Client: The target is the Antitoxin Xre-like helix-turn-helix domain-containing protein from Acinetobacter.

Target sequence: MNTSSEQTLNNKTILAKAFFNASEQLNLSQTQLAVILGISEPAINKLRSECQIDPLSQQGERALSVIRLFKSLYDLSGGDRDWIQQFLKTKNQVTRGIPLKQIETAHGLVTVLQFVESSIQR

Starting nanobody sequence: QWQLVESGGGLVQAGGSLRLSCTASGFTFRDRLMGWYRQTAGNEREWVAFIFPSGNIMYADSVKGRFTISRDNAKNTVYLQMNSLKPEDTAVYYCATLTSRRKTPDSWGQGTPVTVSS

Predicted starting complex, target first:
């Protein structure tokens, strides 16, 4: 049986792996990741090398939102990378902006995520 | 069971127009993300246009400005107006809906062939 501390360490690693995989699949640059998480580019490198993101932190909450965004876009597109890129780069009349730019703020990330998740069928 | 039936394909000269229709049954149409794909011989299906339940629309770069997707929720129908057709648009056109389960849906239609001659 895992202890609470051991499960917390496992969760930090799971979050980090999922976040960096999602980021790669979304084709997000180092600079974009830093802005989205609200941290410096060297701090992104540290998170990547340590493979640990605390789910209870602000950057952890934003990382979870990016993971959810990727999973939802993957589902909507059937995994089509061009489709996902066109979605991110094209002005969206419902969210009132370009999703790739909007996700650079906490409010914009939530807005884009809500739009995408509302489009998924059960 | 879900069903999607495409129609409106045919033979047309370059520069001409066709309007494709896709009528859906067996599911709640108004809540669905609907799209058009096309496939040429020996190639994978490629997406052409999508229309969200919210009304937001996406086009592939190759058709932007020439094709218009629309939907009529009262008729459970999605349309693809294809203008300024080119020989490169020759393909079998498929209507589809995507699900949250990420599968190719059983809801592919049989397709409607479009041939654009020069």
């Amino acid at each position: 049986m895992n202890t609470s501390s051991e499960q917390t360490l496992n969760n930090k690693t799971i979050l980090a792996k999922a976040f960096f995989n999602a980021s790669e699949q979304l084709n997000l640059s180092q600079t974009q990741l830093a802005v989205i998480l609200g941290i410096s580019e060297p701090a992104i490198n540290k998170l990547r090398s340590e493979c640990q993101i605390d789910p209870l932190s602000q950057q952890g909450e934003r990382a979870l939102s990016v993971i959810r965004l990727f999973k939802s876009l993957y589902d909507l597109s059937g995994g089509d990378r061009d489709w996902i890129q066109q979605f991110l780069k094209t002005k969206n009349q419902v969210t009132r902006g370009i999703p790739l730019k909007q996700i650079e703020t906490a409010h914009g990330l939530v807005t884009v995520l809500q739009f995408v998740e509302s489009s998924i069928q059960r | 069971q879900w069903q999607l039936v495409e129609s409106g394909g045919g033979l047309v000269q370059a520069g001409g127009s066709l309007r494709l229709s896709c009528t859906a049954s067996g599911f709640t149409f108004r809540d669905r993300l609907m799209g058009w794909y096309r496939q040429t011989a020996g190639n994978e299906r490629e997406w052409v246009a999508f229309i969200f339940p919210s009304g937001n629309i996406m086009y592939a770069d190759s058709v932007k400005g020439r094709f218009t997707i629309s939907r009529d929720n009262a008729k459970n129908t999605v349309y693809l107006q294809m203008n300024s057709l080119k020989p490169e648009d020759t393909a079998v056109y498929y209507c589809a809906t995507l699900t949250s389960r990420r599968k190719t849906p059983d809801s592919w239609g049989q397709g409607t062939p479009v041939t654009v001659s020069s």

Consultant: All structures and binding effects here are computed, and confirming them would take experiments.

Client: What is your verdict on mutating the binder's methionine 58 to tyrosine and arginine 102 to valine? Met58 in CDR2 rests against target Trp83, Gln86 and Phe87, while Arg102 in CDR3 grazes target Asp75.

Consultant: Unfavourable; predicted binding goes down, so the starting design remains the template. No reliable pose emerges. Tyrosine may be too bulky to replace flexible methionine, but either mutation could be responsible.

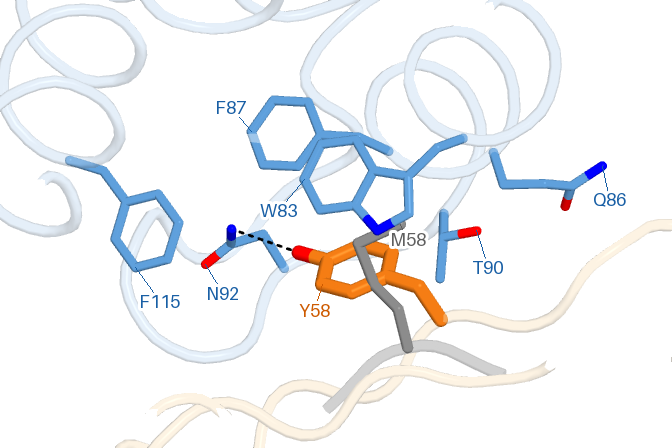
Methionine 58 to tyrosine, with the old side chain gray, the new one orange, and target residues including Trp83, Gln86 and Phe87 blue. In every panel, a dashed line is a polar contact in that particular model; only those that persist from model to model count as bonds in the text.

Client: Estimate the effect of leucine 33 to alanine in CDR1 with leucine 98 to isoleucine in CDR3. Both leucines contact target Leu76, and Leu98 also meets target Ser77.

Consultant: It likely improves binding, and this variant becomes the template. Ala33 has no stable contact and Ile98 only brushes target Leu76, so the contacts don't explain the gain.

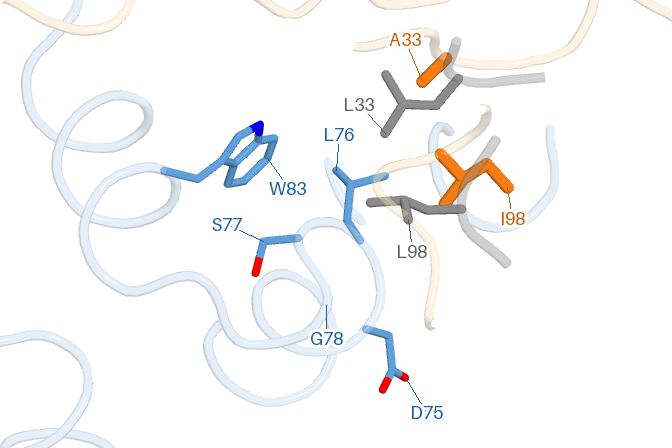
Leucine 33 to alanine and leucine 98 to isoleucine, with target Leu76, Ser77 and Trp83.

Client: Does aspartate 31 to glycine with alanine 33 to valine make it bind better? Neither CDR1 residue holds a target contact in this template.

Consultant: No, it is predicted to bind worse. Gly31 stays free, Val33 skims target Leu76 and Ser119, and binder Ile98 settles against that leucine. Position 33 may prefer something small, or glycine may loosen the loop.

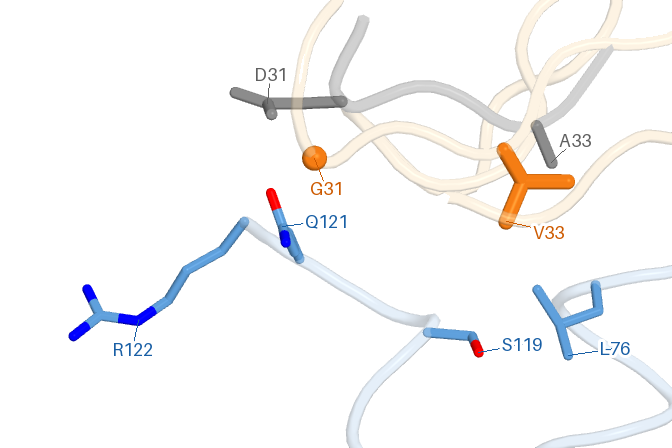
Aspartate 31 to glycine and alanine 33 to valine, with target Leu76, Ser119 and Gln121.

Client: Would threonine 99 to arginine and lysine 103 to arginine, in CDR3, help or hurt? Thr99 has no lasting contact; Lys103 lies against target Gly78 and forms a salt bridge with target Asp80.

Consultant: Neither, really, in the predictions. Neither arginine engages the target steadily, though binder Ile98 gains packing with target Leu76. The salt bridge seems dispensable.

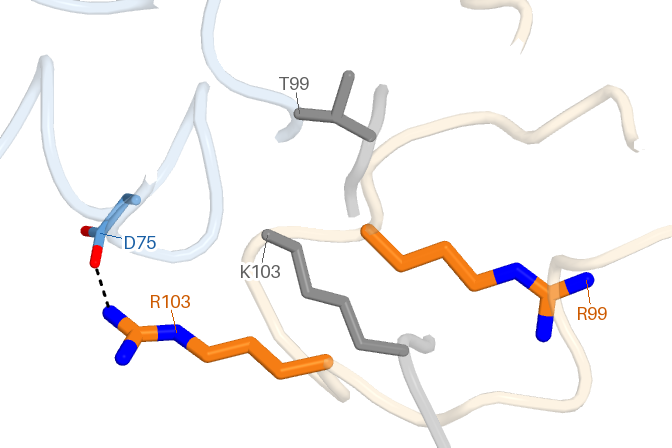
Threonine 99 and lysine 103 to arginine, with target Asp75 and the old binder overlaid on the new pose.

Client: How do you judge aspartate 31 to arginine with lysine 103 to leucine? That alters a free CDR1 position and the lysine meeting target Gly78 and Asp80.

Consultant: Very unfavourable; computed binding drops sharply, with no dependable pose. Losing the salt bridge alone seems insufficient, since Arg103 loses it too. Leucine may suit these polar surroundings poorly, or the charge reversal at 31 may hurt.

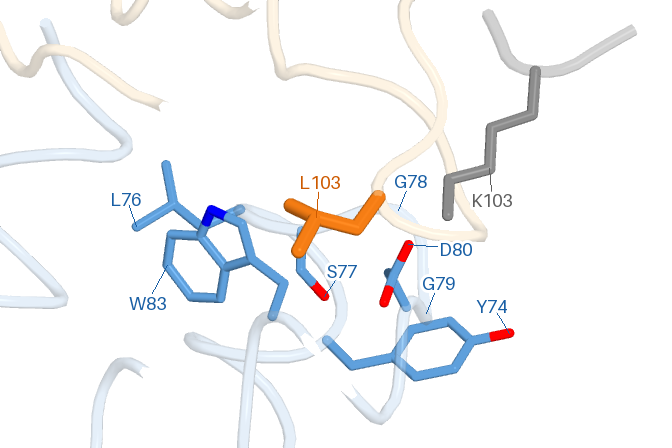
Lysine 103 to leucine, overlaid on the template's pose, with target Gly78, Asp80 and Trp83.

Client: What do you expect from arginine 32 to tyrosine with phenylalanine 52 to tyrosine? Arg32 in CDR1 has no stable partner, while Phe52 in CDR2 nestles among target Trp83, Phe87, Phe115 and Ser119.

Consultant: It likely impairs binding severely, and the binder cannot be placed with confidence. Burying a hydroxyl in that largely aromatic patch could be costly, although Tyr32 may contribute.

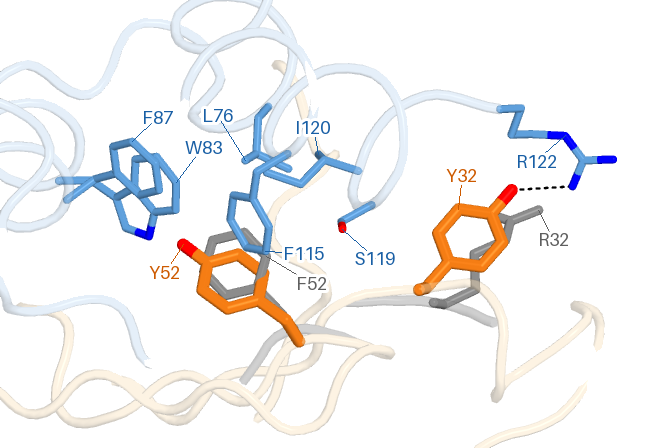
Arginine 32 and phenylalanine 52 to tyrosine, with target Trp83, Phe87, Phe115 and Ser119.

Client: Is binding better with glycine 55 to tyrosine and isoleucine 57 to leucine? Neither CDR2 residue touches the target consistently.

Consultant: No, modelled binding stays about the same. Tyr55 finds no partner and Leu57 just reaches target Thr90. Binder Asn56 gains a hydrogen bond to target Asn92, and binder Ile98 leans on target Leu76, without evident benefit.

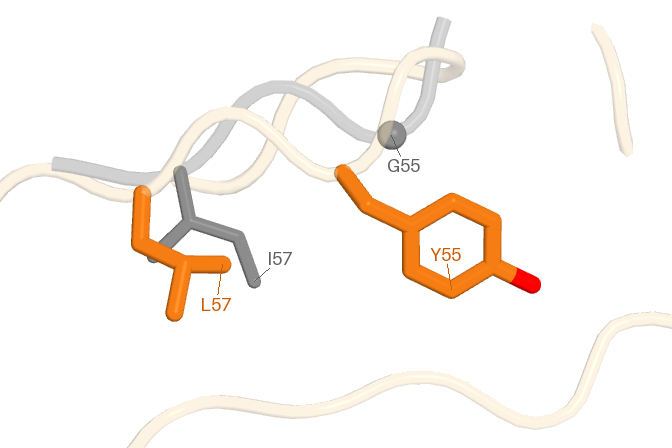
Glycine 55 to tyrosine and isoleucine 57 to leucine, with no target residue near enough to draw.

Client: Would arginine 32 to proline with phenylalanine 52 to tyrosine help or hurt? Again, the arginine is free and the phenylalanine sits in the target's aromatic patch.

Consultant: Hurt, and badly, by prediction. No trustworthy pose results. Tyr52 is common to both steep losses involving this pair, which casts suspicion on its hydroxyl, though proline could also distort CDR1.

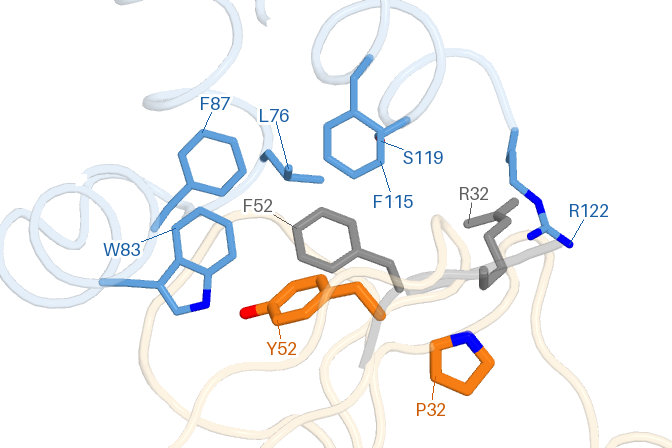
Arginine 32 to proline and phenylalanine 52 to tyrosine, with target Trp83, Phe87 and Phe115.

Client: Your verdict on arginine 32 to glutamate with proline 53 to aspartate, in CDR1 and CDR2? Both original residues lack steady contacts.

Consultant: Neutral; predicted binding is flat. Neither acid engages the target, which may be why they are tolerated. Binder Asn56, Met58 and Ile98 gain contacts with target Asn92, Thr90 and Leu76, respectively.

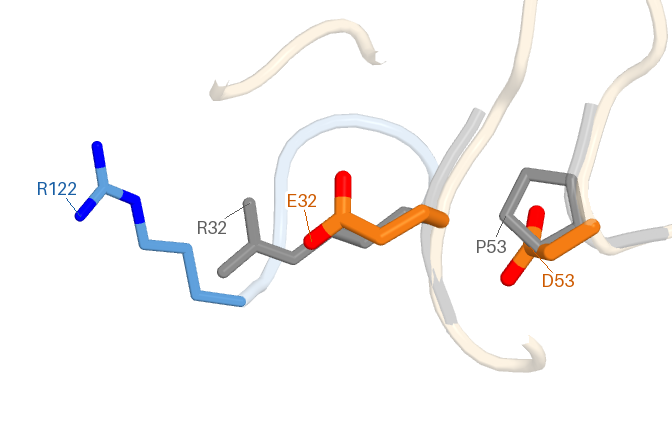
Arginine 32 to glutamate and proline 53 to aspartate, with target Arg122.

Client: Estimate tyrosine 59 to phenylalanine with serine 100 to alanine. Tyr59 in CDR2 grazes target Gln86; Ser100 in CDR3 has no firm contact.

Consultant: It likely maintains binding. Phe59 keeps that light touch and Ala100 brushes target Asp75, so neither hydroxyl appears important.

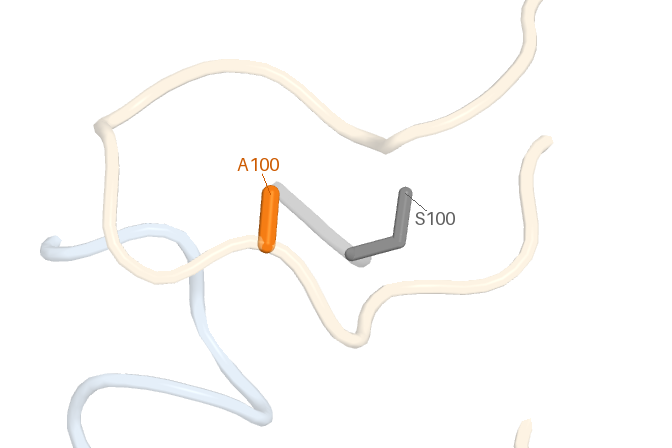
Serine 100 to alanine, with the old binder overlaid on the new pose and no target residue within drawing range.

Client: Do serine 54 to valine and asparagine 56 to serine, in CDR2, strengthen binding? Ser54 skims target Val94 and Phe115. Asn56 rests on target Asn92 and hydrogen bonds to the backbone of target Gln93.

Consultant: No, expected binding hardly moves. Val54 sits more snugly against target Val94 and Phe115, and Ser56 hydrogen bonds to target Asn92. Binder Ile98 and Arg101 gain contacts with target Leu76. These gains may offset the lost backbone bond.

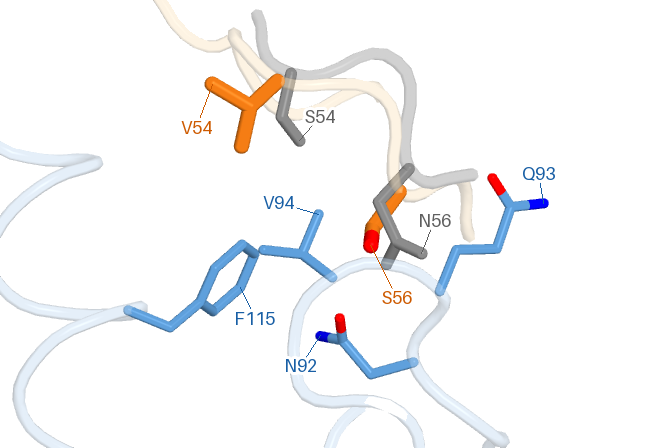
Serine 54 to valine and asparagine 56 to serine, with target Asn92, Gln93, Val94 and Phe115.

Client: Would arginine 32 to aspartate with glycine 55 to serine help or hurt? Neither position currently engages the target.

Consultant: Neither, as modelled. Ser55 stays free, Asp32 forms a salt bridge with target Arg122, and binder Arg102 forms another with target Asp75. Such charge pairs may barely repay the cost of shedding water.

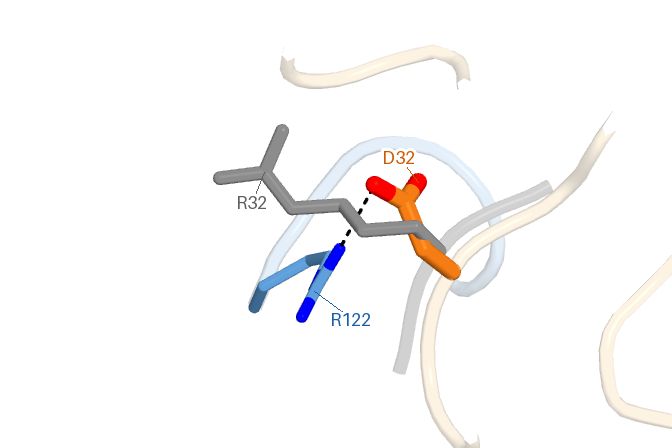
Arginine 32 to aspartate, with target Arg122.

Client: How do you rate asparagine 56 to isoleucine with threonine 99 to leucine? Asn56 meets target Asn92 and the Gln93 backbone; Thr99 has no regular partner.

Consultant: Unfavourable; computed binding goes down. Ile56 lies against target Asn92, Gln93, Val94 and Phe115, but the hydrogen bond is gone. This spot may need a polar group, though Leu99, grazing target Arg122, could share the blame.

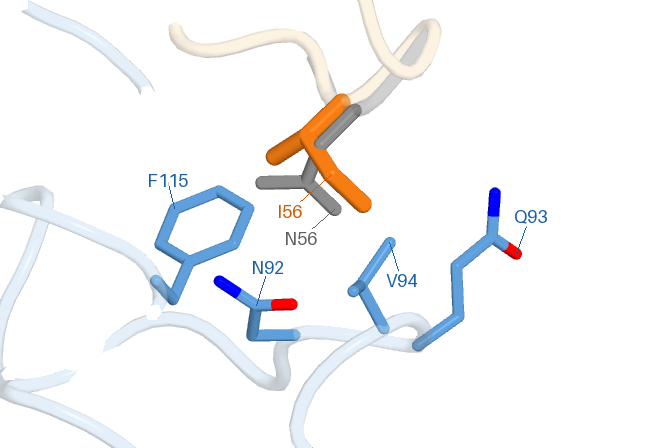
Asparagine 56 to isoleucine, with target Asn92, Gln93, Val94 and Phe115.

Client: What is your estimate for arginine 32 to aspartate with asparagine 56 to glutamine? That replaces the free arginine and the amide meeting target Asn92 and Gln93.

Consultant: It likely improves binding greatly, and this becomes the template. Gln56 hydrogen bonds to the backbones of target Lys91 and Gln93 while resting against target Asn92 and Phe115. Binder Pro53 gains contact with target Ser119, as do binder Ile98 and Arg101 with target Leu76. Asp32 has no steady contact, so glutamine's longer reach is the plausible cause, though no variant isolates it.

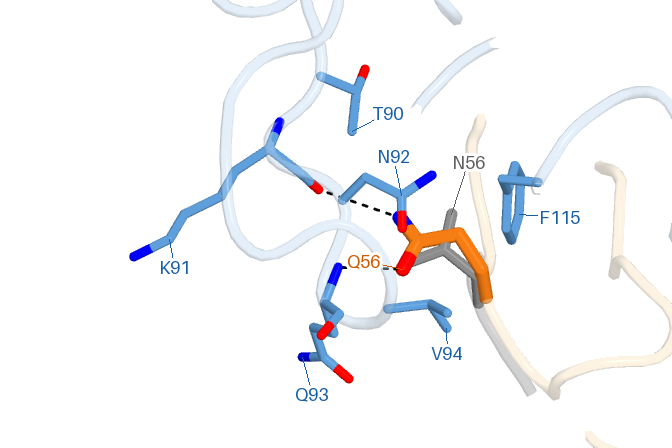
Asparagine 56 to glutamine, with target Lys91, Asn92, Gln93 and Phe115.

Client: Does aspartate 32 to tyrosine with phenylalanine 52 to tyrosine improve binding? Asp32 is unengaged, and Phe52 still contacts target Trp83, Phe87, Phe115 and Ser119.

Consultant: No, it is predicted to bind far worse, without a credible pose. Every Tyr52 variant falls steeply, suggesting the hydroxyl fits poorly, although each also changes position 32.

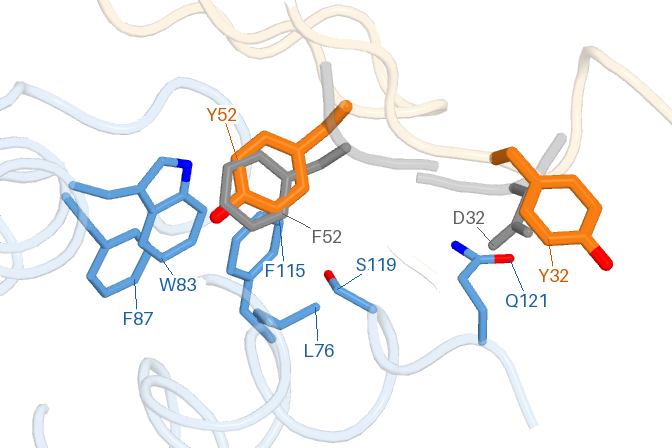
Aspartate 32 and phenylalanine 52 to tyrosine, with target Trp83, Phe87, Phe115 and Ser119.

Client: Would tyrosine 59 to asparagine with threonine 99 to isoleucine help or hurt? Tyr59 lightly touches target Gln86, and Thr99 makes no lasting contact.

Consultant: Neither, really; predicted binding holds level. Asn59 still brushes target Gln86 and Ile99 stays free. Binder Asp61 loses its hydrogen bond to target Gln86, and binder Arg101 trades the backbone of target Ser77 for that of Asp75, suggesting some give in these contacts.

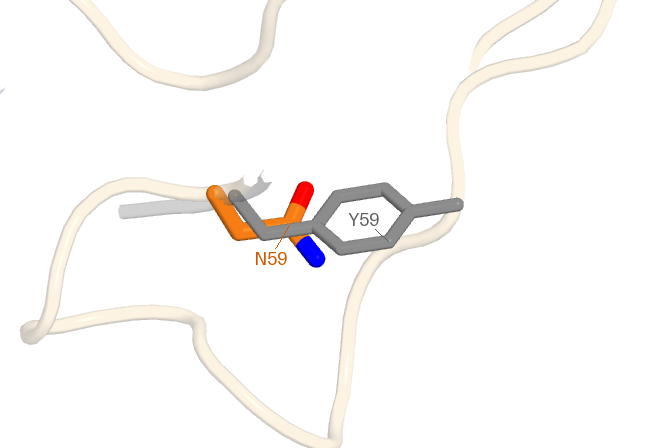
Tyrosine 59 to asparagine, with no target residue close enough to show.

Client: Which design ranks highest overall?

Consultant: The one carrying arginine 32 to aspartate, leucine 33 to alanine, asparagine 56 to glutamine and leucine 98 to isoleucine. It is predicted to bind far better than the start, with a confidently modelled interface.

Final sequence: QWQLVESGGGLVQAGGSLRLSCTASGFTFRDDAMGWYRQTAGNEREWVAFIFPSGQIMYADSVKGRFTISRDNAKNTVYLQMNSLKPEDTAVYYCATITSRRKTPDSWGQGTPVTVSS

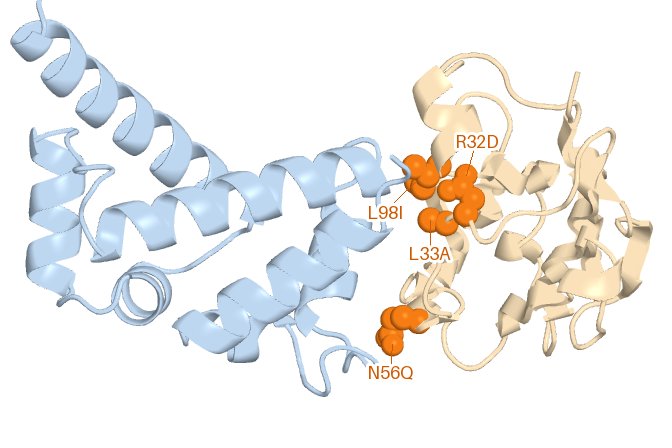
The final complex, target pale blue and binder pale orange, with side chains differing from the start as orange spheres.

Client: What does this target want from a binder?

Consultant: The predictions favour a hydrophobic face of binder Trp47, Phe50, Phe52 and Met58 around target Trp83, with Phe52 also reaching target Phe87 and Phe115. At binder position 56 they favour glutamine, apparently for an amide long enough to bond with the target backbone at both Lys91 and Gln93. Binder Ile98 and Arg101 hold target Leu76 through packing and a backbone hydrogen bond, alongside a small alanine at binder position 33. Framework Asp61 and Lys64 supply polar partners for target Gln86.

Though the mutations all come in pairs, the predictions argue against tyrosine at binder position 52 and, more tentatively, against Tyr58, Ile56, Gly31 with Val33, and Arg31 with Leu103. Extra salt bridges bring no clear predicted gain.